Side-chain swaps in a minibinder against an archaeal sugar-phosphate isomerase

The target was an RpiB/LacA/LacB family sugar-phosphate isomerase from Archaea.

Target sequence: MKKRVYIGADHRGFKLKNQLLEHLEKKYDVIDLGNTIYDKNDDYPIYATRVGLAVSEGKSFGILICGSGQGISIAANKVKGIRAALCENVKDAKLSRSDDDANIICLQGTTKLETAKKMIKTFIETKLKTKNKYKRRINQIKRLEK

Starting minibinder, 94 residues: SSSSLFSRFLRTFASLNRKIPRRFKSEESGSSSSEEEEELDEEIEEALKELLSLFKEESKTNPRFFFVLYVFFLNDKEIFRWMRRLRRRRRRRR

Structure prediction before any mutation:
């Protein structure tokens, strides 16, 4: 079965999201949670919340895109069960998974398409390291959520 | 959790969100394809009916009902317009 991937973006990430959809739909079970149009008045916390709620159900990954990636990652991290990582390169994507078991990757809207494709592939395919310290720290993060 | 109602809700939402016309249309050619528009309208209405039914079931156990309603439905003017349109049409059935 294909891995489930939810994707969302505000107007600043709209173009990159649409470019990514064509590629991602060939490899993953992709669900696009918006926006489906360019609307310069839309608000990124809407998409962070949609993707966050979806990913918090478990057994899926999320992709969020806005301008700088900062706000959408902050908003996503307010959703219980979410560990969203703002990534600027493939190394960030790898480390966010291997060390922190992130479940949502956040991208800048200006990320080049081919770089974004590689970042997403690495994010989904990288597994959490097995050393106890990583699991311990992740459990501490989960406890903060109450 | 398994075969979650919320998972079905999300998939139905994504389908509805993609189908609702929001894009710029040619201003002078809309009347020539009324049969296709009627089929699309029916598809949108069916998806919205299913979506609202799934939402109603999910809301029975969730005290954050209004927030979820806002995030998926009320923040989008076109979805809200279709909700109002659907309510008006159903009124005539009874």
């Amino acid at each position: 079965m294909k891995k489930r991937v939810y994707i969302g973006a505000d107007h600043r990430g709209f173009k990159l999201k649409n470019q990514l959809l064509e590629h991602l739909e060939k490899k993953y079970d992709v669900i696009d949670l918006g926006n489906t149009i360019y609307d310069k008045n839309d608000d990124y916390p809407i998409y962070a919340t949609r993707v966050g709620l979806a990913v918090s159900e478990g057994k899926s990954f999320g992709i969020l895109i806005c301008g700088s990636g900062q706000g959408i990652s902050i908003a996503a991290n307010k959703v219980k069960g979410i560990r969203a990582a703002l990534c600027e390169n493939v190394k960030d994507a790898k480390l966010s998974r291997s060390d922190d078991d992130a479940n949502i990757i956040c991208l800048q809207g200006t990320t080049k398409l081919e770089t974004a494709k590689k970042m997403i592939k690495t994010f989904i395919e990288t597994k959490l390291k097995t050393k106890n310290k990583y699991k311990r720290r992740i459990n501490q993060i989960k406890r903060l959520e109450k | 959790s398994s075969s979650s109602l919320f998972s079905r809700f999300l998939r139905t939402f994504a389908s509805l969100n993609r189908k609702i016309p929001r894009r710029f249309k040619s201003e002078e050619s809309g009347s020539s394809s009324s049969e296709e528009e009627e089929e699309l309208d029916e598809e949108i209405e069916e998806a919205l009916k299913e979506l609202l039914s799934l939402f109603k079931e999910e809301s029975k156990t969730n005290p954050r009902f209004f927030f979820v309603l806002y995030v998926f439905f009320l923040n989008d003017k076109e979805i809200f317009r279709w909700m109002r349109r659907l309510r008006r049409r159903r009124r005539r059935r009874r």

All structures and outcomes described here were computed, so they are plausible predictions that no experiment has checked.

The first trial, A14H, gave a predicted loss against the starting design, which served as the reference. Ala14, in the binder's first helix, only grazed the target's Ile31 and Asp32. Histidine lay more fully against both and formed a hydrogen bond to the backbone of Asp32. These added contacts did not explain the loss, and the alanine stayed.

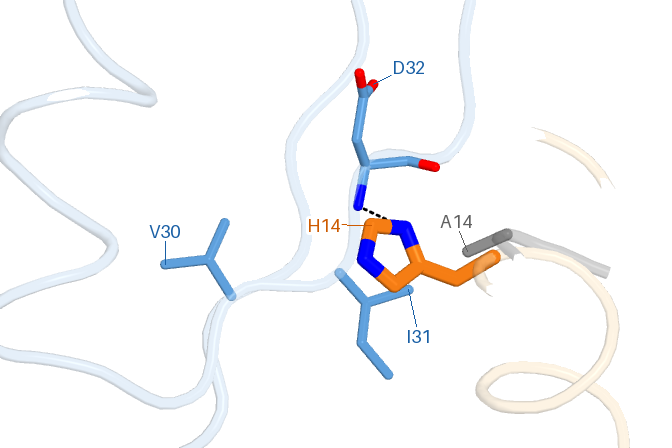
The A14H swap beside the target's Val30, Ile31 and Asp32, with the old side chain in gray, the new one in orange and target residues in blue. The close-ups each come from a single predicted structure, whose polar contacts are dashed; some don't hold up in repeat predictions, and the text doesn't count them.

With R11D, also in the first helix, predicted binding was reduced. The binder's Arg11 had formed a salt bridge with the target's Asp29 and rested against Ile31, although it also lay near the like charge of the target's Arg4. Aspartate paired with Arg4 instead, but gave up Asp29 and Ile31, and the binder's Ser7 lost its hydrogen bond to Arg4. Relieving the repulsion apparently cost more than it returned, so Arg11 was kept.

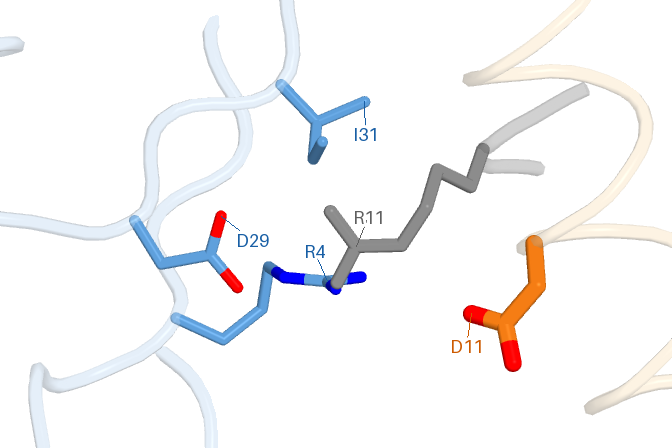
The R11D swap, shown with Arg4, Asp29 and Ile31 of the target.

Next came F6K, and the modelled interaction got weaker. Phe6, near the start of the same helix, had lain against the target's Leu53 and Glu57. Lysine still touched Glu57, but formed no salt bridge with it and lost Leu53, while the binder's Arg11 came away from Ile31. A flexible, charged chain was probably a poor substitute for a ring covering a hydrophobic residue. The swap was dropped.

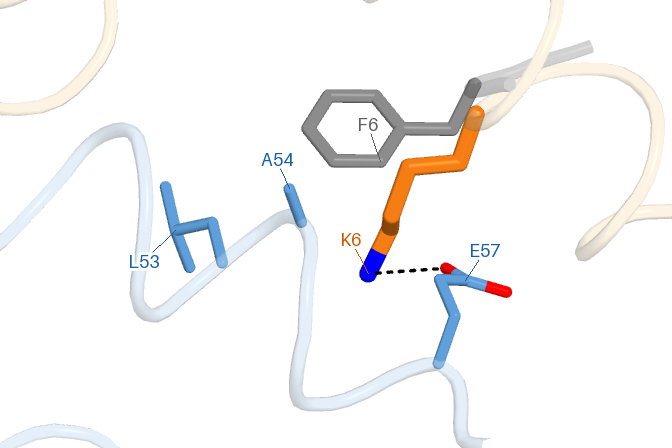
The F6K swap and the target's Leu53, Ala54 and Glu57.

F13A produced a large predicted loss and was discarded. In the reference, Phe13 reached from the first helix to the target's Leu33 and Arg50. A phenyl ring suits such a pair, since it can lie against both a leucine and the long side chain of an arginine. With only a methyl group there, the binder could no longer be placed reliably on the target, which suggested that the ring was an anchor.

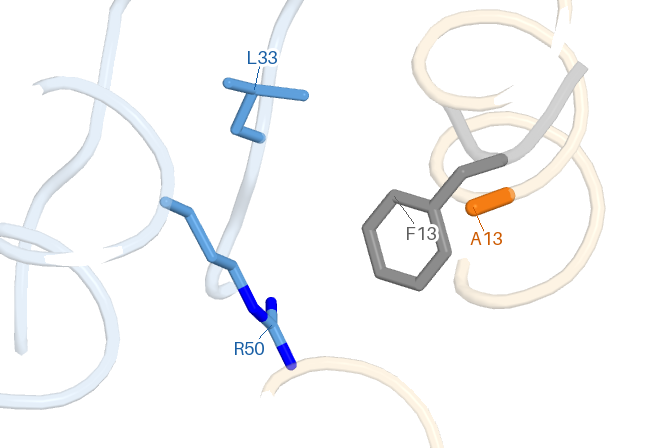
The F13A swap near Leu33 and Arg50 of the target.

The trial of F67D brought a predicted gain. Phe67, in the binder's third helix, had leaned on the target's Thr49, whereas aspartate merely brushed Leu53. Elsewhere, the binder's loop residue Arg64 now lay against Leu53 and hydrogen bonded to the target's Ser56, although the binder's Glu58 also came near the like charge of the target's Glu57. Because the aspartate itself contributed so little contact, the benefit may have come from letting this part of the binder settle differently. This design became the reference.

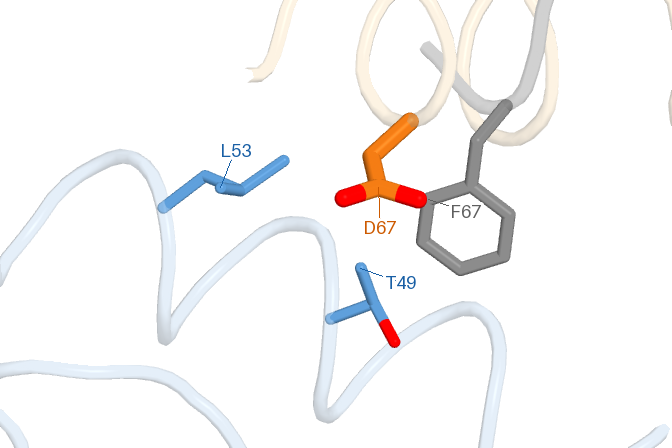
The F67D swap with the target's Thr49 and Leu53.

When P21L was added, the design was predicted to bind better. Pro21, in the first helix, had made no consistent contact, while leucine reached Thr36 in a target loop. The binder's Arg22 left the target's Ile37, but farther along the binder Asn75 gained a backbone hydrogen bond to the target's Arg50, Asp76 a salt bridge with Arg50, and Lys77 a salt bridge with the target's Asp39. Proline lacks the backbone NH that a helix uses for hydrogen bonding, so leucine may have helped through the binder's shape as well as through direct contact. The new reference carried both F67D and P21L.

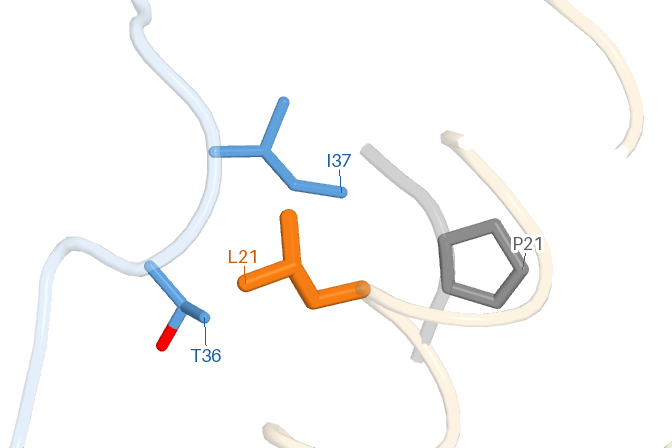
The P21L swap near the target's Thr36 and Ile37, with the old binder laid onto the new pose.

F24Y left predicted binding essentially unchanged. Phe24, in the first helix, rested on the target's Ile37, and tyrosine did the same. The ring seemed to supply the contact, with the added hydroxyl finding no partner on the target. The reference kept its phenylalanine.

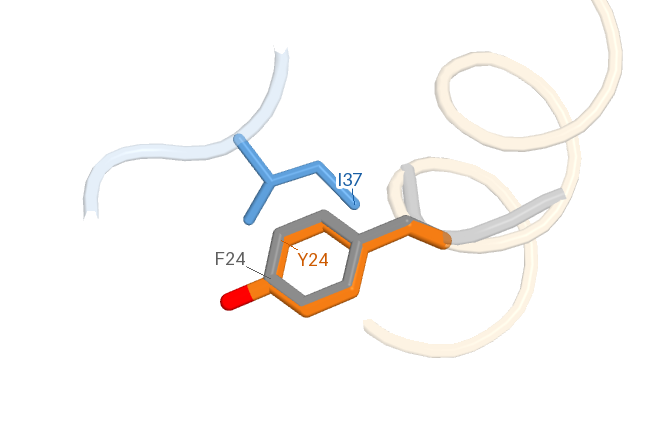
The F24Y swap beside Ile37 of the target.

After A14M, predicted binding was greatly reduced. The binder's small Ala14 had sat in light contact with the target's Ile31 and Asp32, and with methionine there the complex had no dependable modelled arrangement. The long side chain may have been hard to accommodate where the helix passed close to the target. Size alone was an incomplete explanation, however, because the bulky histidine had fitted. Methionine was not retained.

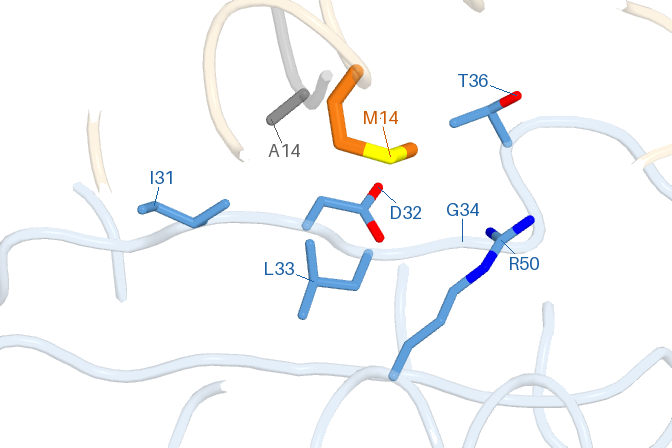
The A14M swap amid the target's Ile31, Asp32, Leu33, Gly34, Thr36 and Arg50.

S3K made no appreciable difference to the prediction. Position 3 lay in the loop ahead of the binder's first helix, and neither serine nor lysine held a lasting contact with the target. The added positive charge presumably mattered little without a settled partner, and Ser3 remained.

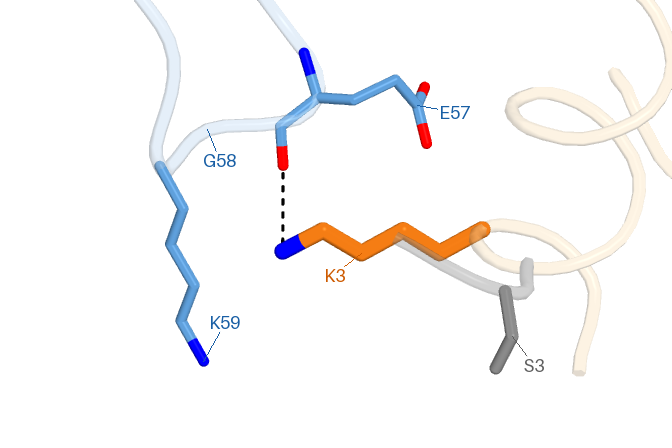
The S3K swap and the target's Glu57, Gly58 and Lys59, with the old binder laid onto the new pose.

With F13Y, the modelled interaction stayed about as strong as in the reference. Tyrosine preserved the binder's contact with the target's Leu33, and it formed a hydrogen bond to Arg50 where phenylalanine had simply lain against that residue. Set beside the alanine result, this suggested that the aromatic ring was the useful feature and the hydroxyl was optional. Phe13 stayed in place.

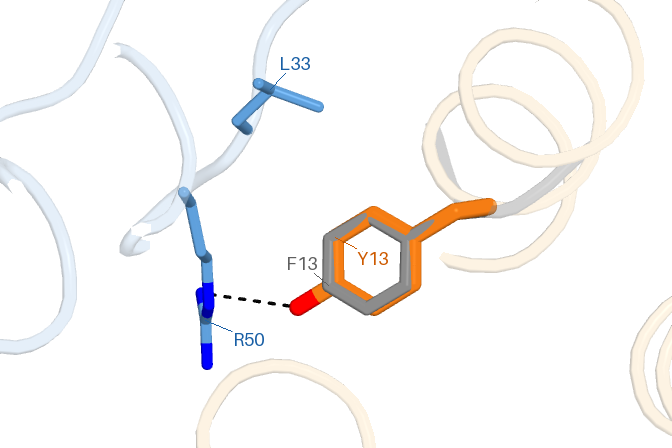
The F13Y swap, drawn with the target's Leu33 and Arg50.

The L10F design was predicted to bind worse. Leu10, in the first helix, nestled among the target's Tyr6, Leu33 and Ala54, and phenylalanine touched the same residues. The differences lay elsewhere, as the binder's Phe6 lost the target's Leu53 and its Asn75 lost the backbone hydrogen bond to the target's Arg50. The larger ring probably nudged the binder out of position, a reminder that a hydrophobic site selects for shape too. Leucine was kept.

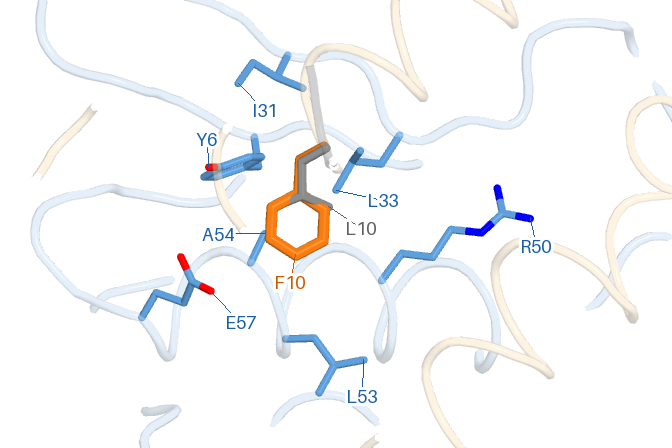
The L10F swap among the target's Tyr6, Ile31, Leu33, Arg50, Leu53, Ala54 and Glu57.

For F72E, the outcome was a predicted loss. Phe72, in the third helix, had lain against the target's Arg50. Glutamate might have been expected to pair with that positive charge, but it made a backbone hydrogen bond to Arg50 with no salt bridge, and touched the target's Thr49. The binder's Phe73 moved against Arg50, while its Arg64 lost the target's Leu53 and Ser56 and its Val71 lost Ile46. The original ring seemed to hold this region in a more favorable arrangement, and the swap was set aside.

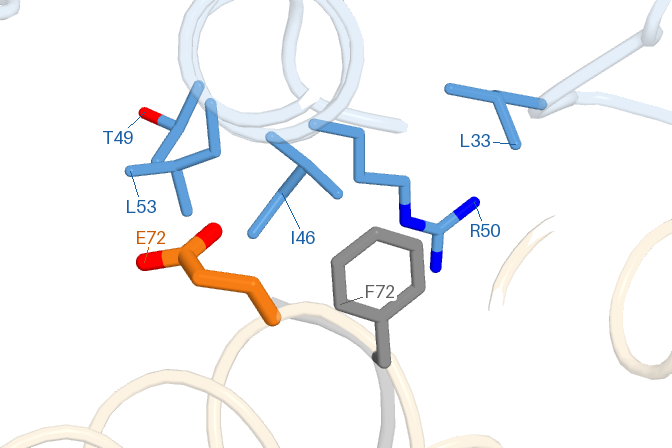
The F72E swap with Leu33, Ile46, Thr49, Arg50 and Leu53 of the target.

R64L was neutral for predicted binding. From its loop, the binder's Arg64 had lain along the target's Leu53 and hydrogen bonded to Ser56. Leucine kept only a faint touch on Leu53. These arginine contacts had appeared with F67D, yet they could be given up at no evident cost, so they were probably not the whole reason for that earlier predicted gain. Arg64 stayed in the reference.

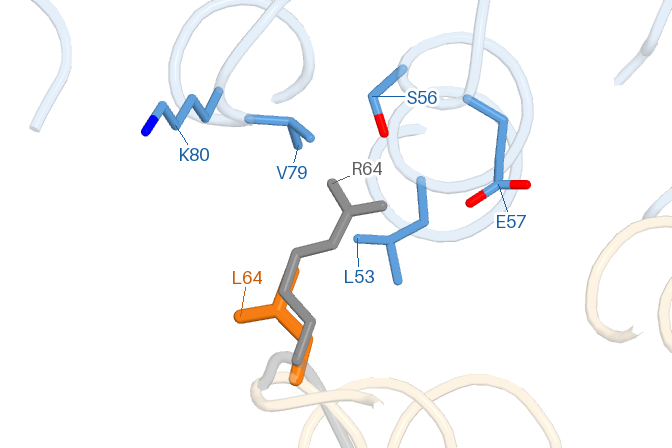
The R64L swap near the target's Leu53, Ser56, Glu57, Val79 and Lys80.

F13S made the modelled interaction much weaker. As with alanine, removing the binder's ring from the target's Leu33 and Arg50 left no trustworthy placement for the binder. Serine has a hydroxyl, as tyrosine does, but lacks its reach and its broad nonpolar face. The swaps at this position thus all pointed to a need for a large, probably aromatic side chain, and Phe13 was retained.

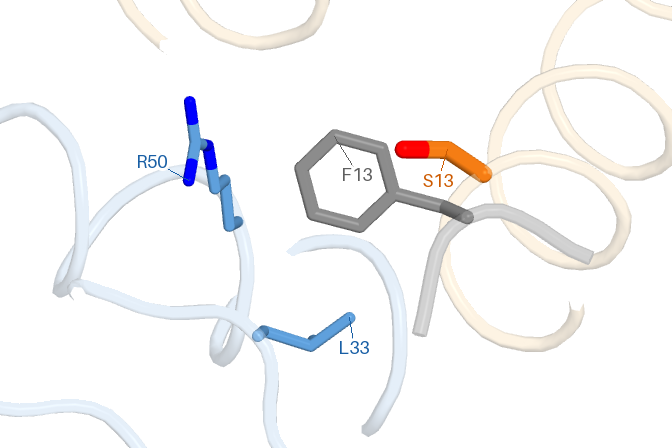
The F13S swap beside the target's Leu33 and Arg50.

The trial of E78D returned a large predicted loss. Glu78, in the binder's fourth helix, rested against the target's Ile37, and so did aspartate, which has the same charge and is one methylene shorter. The contacts offered no explanation. Aspartate is generally less favorable in helices than glutamate, but that was only a possible cause here. The glutamate was kept.

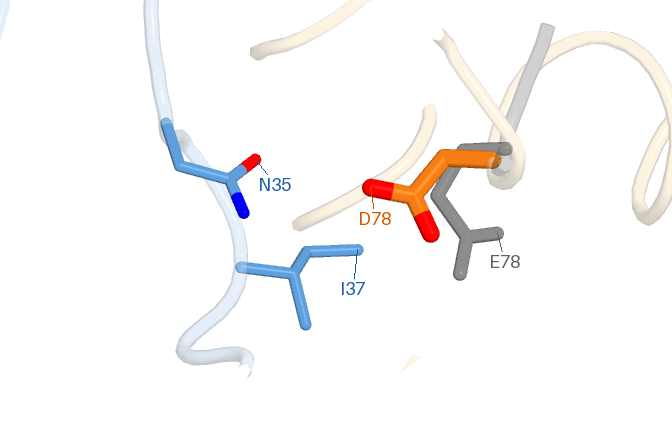
The E78D swap with Asn35 and Ile37 of the target.

With F6L, the binder was predicted to bind worse. Leucine maintained the contact that Phe6 had made with the target's Glu57 but lost Leu53, just as lysine had. Hydrophobic character was therefore not enough, and the breadth of the ring was probably what let it span both target residues. The reference was left as it was.

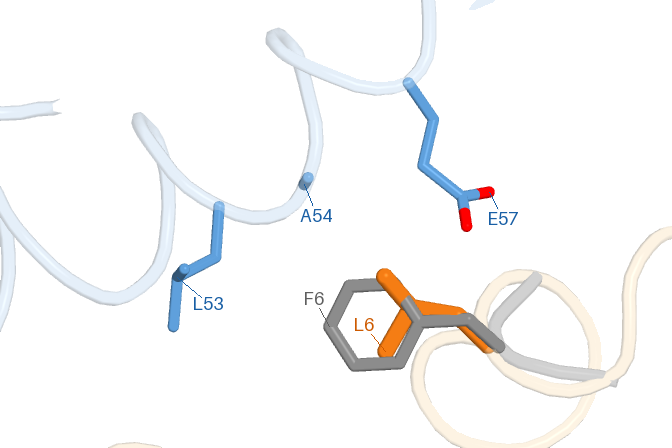
The F6L swap, shown with the target's Leu53, Ala54 and Glu57.

A14H was tried again, now on the reference carrying F67D and P21L, and predicted binding was about the same. As before, histidine turned the alanine's light touch on the target's Ile31 and Asp32 into fuller contact and hydrogen bonded to the Asp32 backbone. The earlier predicted loss did not recur, so the effect may have depended on the rest of the binder. The extra contacts brought no advantage in either setting, and Ala14 remained.

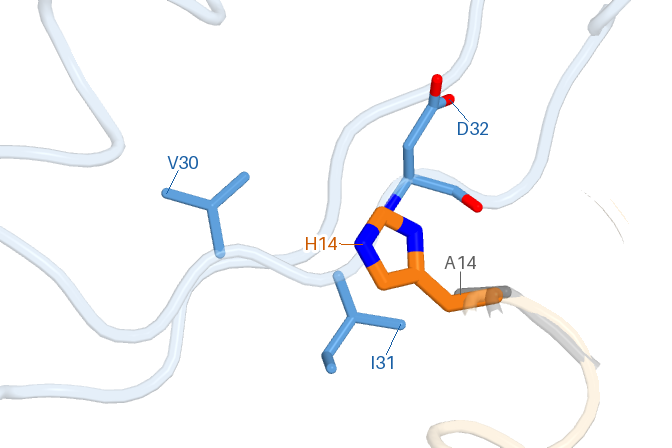
The A14H swap in the updated binder, beside the target's Val30, Ile31 and Asp32.

V71T gave neither a predicted gain nor a loss. In the third helix, Val71 lay against the target's Ile46, Thr49 and Arg50 and made a backbone hydrogen bond to Arg50. Threonine retained all of this except the packing against Arg50. Its similar branched shape probably made it an adequate substitute despite its polar hydroxyl. Valine was kept.

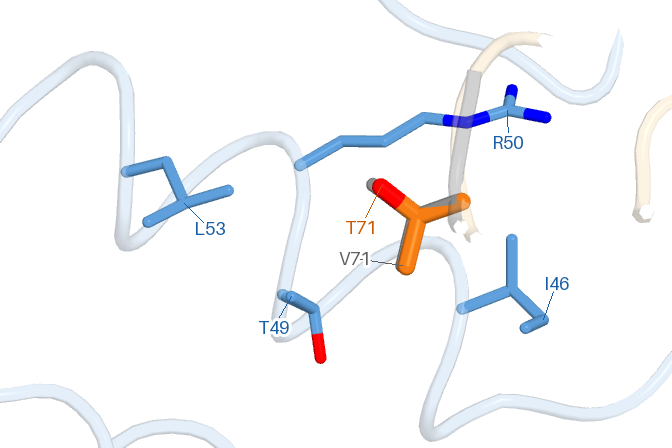
The V71T swap among Ile46, Thr49, Arg50 and Leu53 of the target.

Under F24W, the modelled interaction held roughly steady. Tryptophan rested on the target's Ile37 as phenylalanine and tyrosine had, and its larger ring found no further partner. This binder position appeared to have room for different aromatics without rewarding their size, so the swap was not adopted.

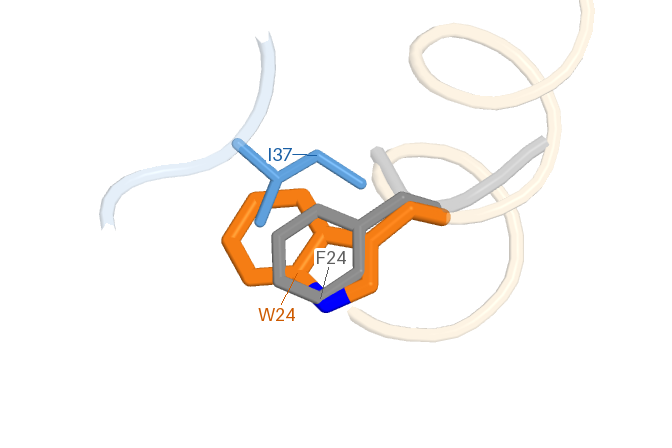
The F24W swap next to the target's Ile37.

The best design overall was the starting binder with F67D and P21L. It was predicted to bind far better than the start, and its interface was modelled with confidence.

Final sequence: SSSSLFSRFLRTFASLNRKILRRFKSEESGSSSSEEEEELDEEIEEALKELLSLFKEESKTNPRFFDVLYVFFLNDKEIFRWMRRLRRRRRRRR

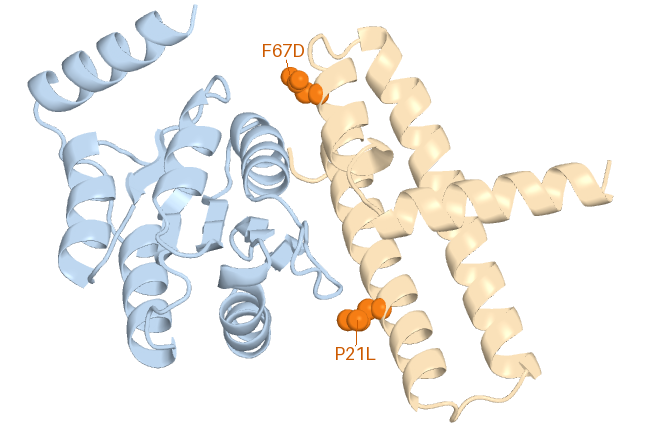
The whole final complex, with the target in pale blue, the binder in pale orange and the side chains changed by F67D and P21L as orange spheres.

For this target, the predictions favor a binder whose first helix presents well-fitted nonpolar side chains. They favor phenylalanine or tyrosine at position 13 against the target's Leu33 and Arg50, leucine at 10 among Tyr6, Leu33 and Ala54, and phenylalanine at 6 across Leu53 and Glu57. Arginine at 11 suits the target's Asp29 and Ile31, and alanine suffices at 14. For the target's Thr36 and Ile37 loop, they favor leucine over proline at binder position 21 and accept any of the tested aromatics at 24.

Farther along the binder, the predictions favor aspartate over phenylalanine at 67, valine or threonine at 71, phenylalanine at 72 against the target's Arg50, and glutamate at 78. The binder's Asn75 and Asp76 also engage Arg50, and its Lys77 pairs with the target's Asp39, though these positions were never varied. Positions 3 and 64 appear more forgiving.

The predictions weigh most heavily against a small residue at binder position 13, methionine at 14 and aspartate at 78. They also disfavor enlarging Leu10, replacing the ring at 6, and putting an acid at 11 or 72 to court a nearby target arginine.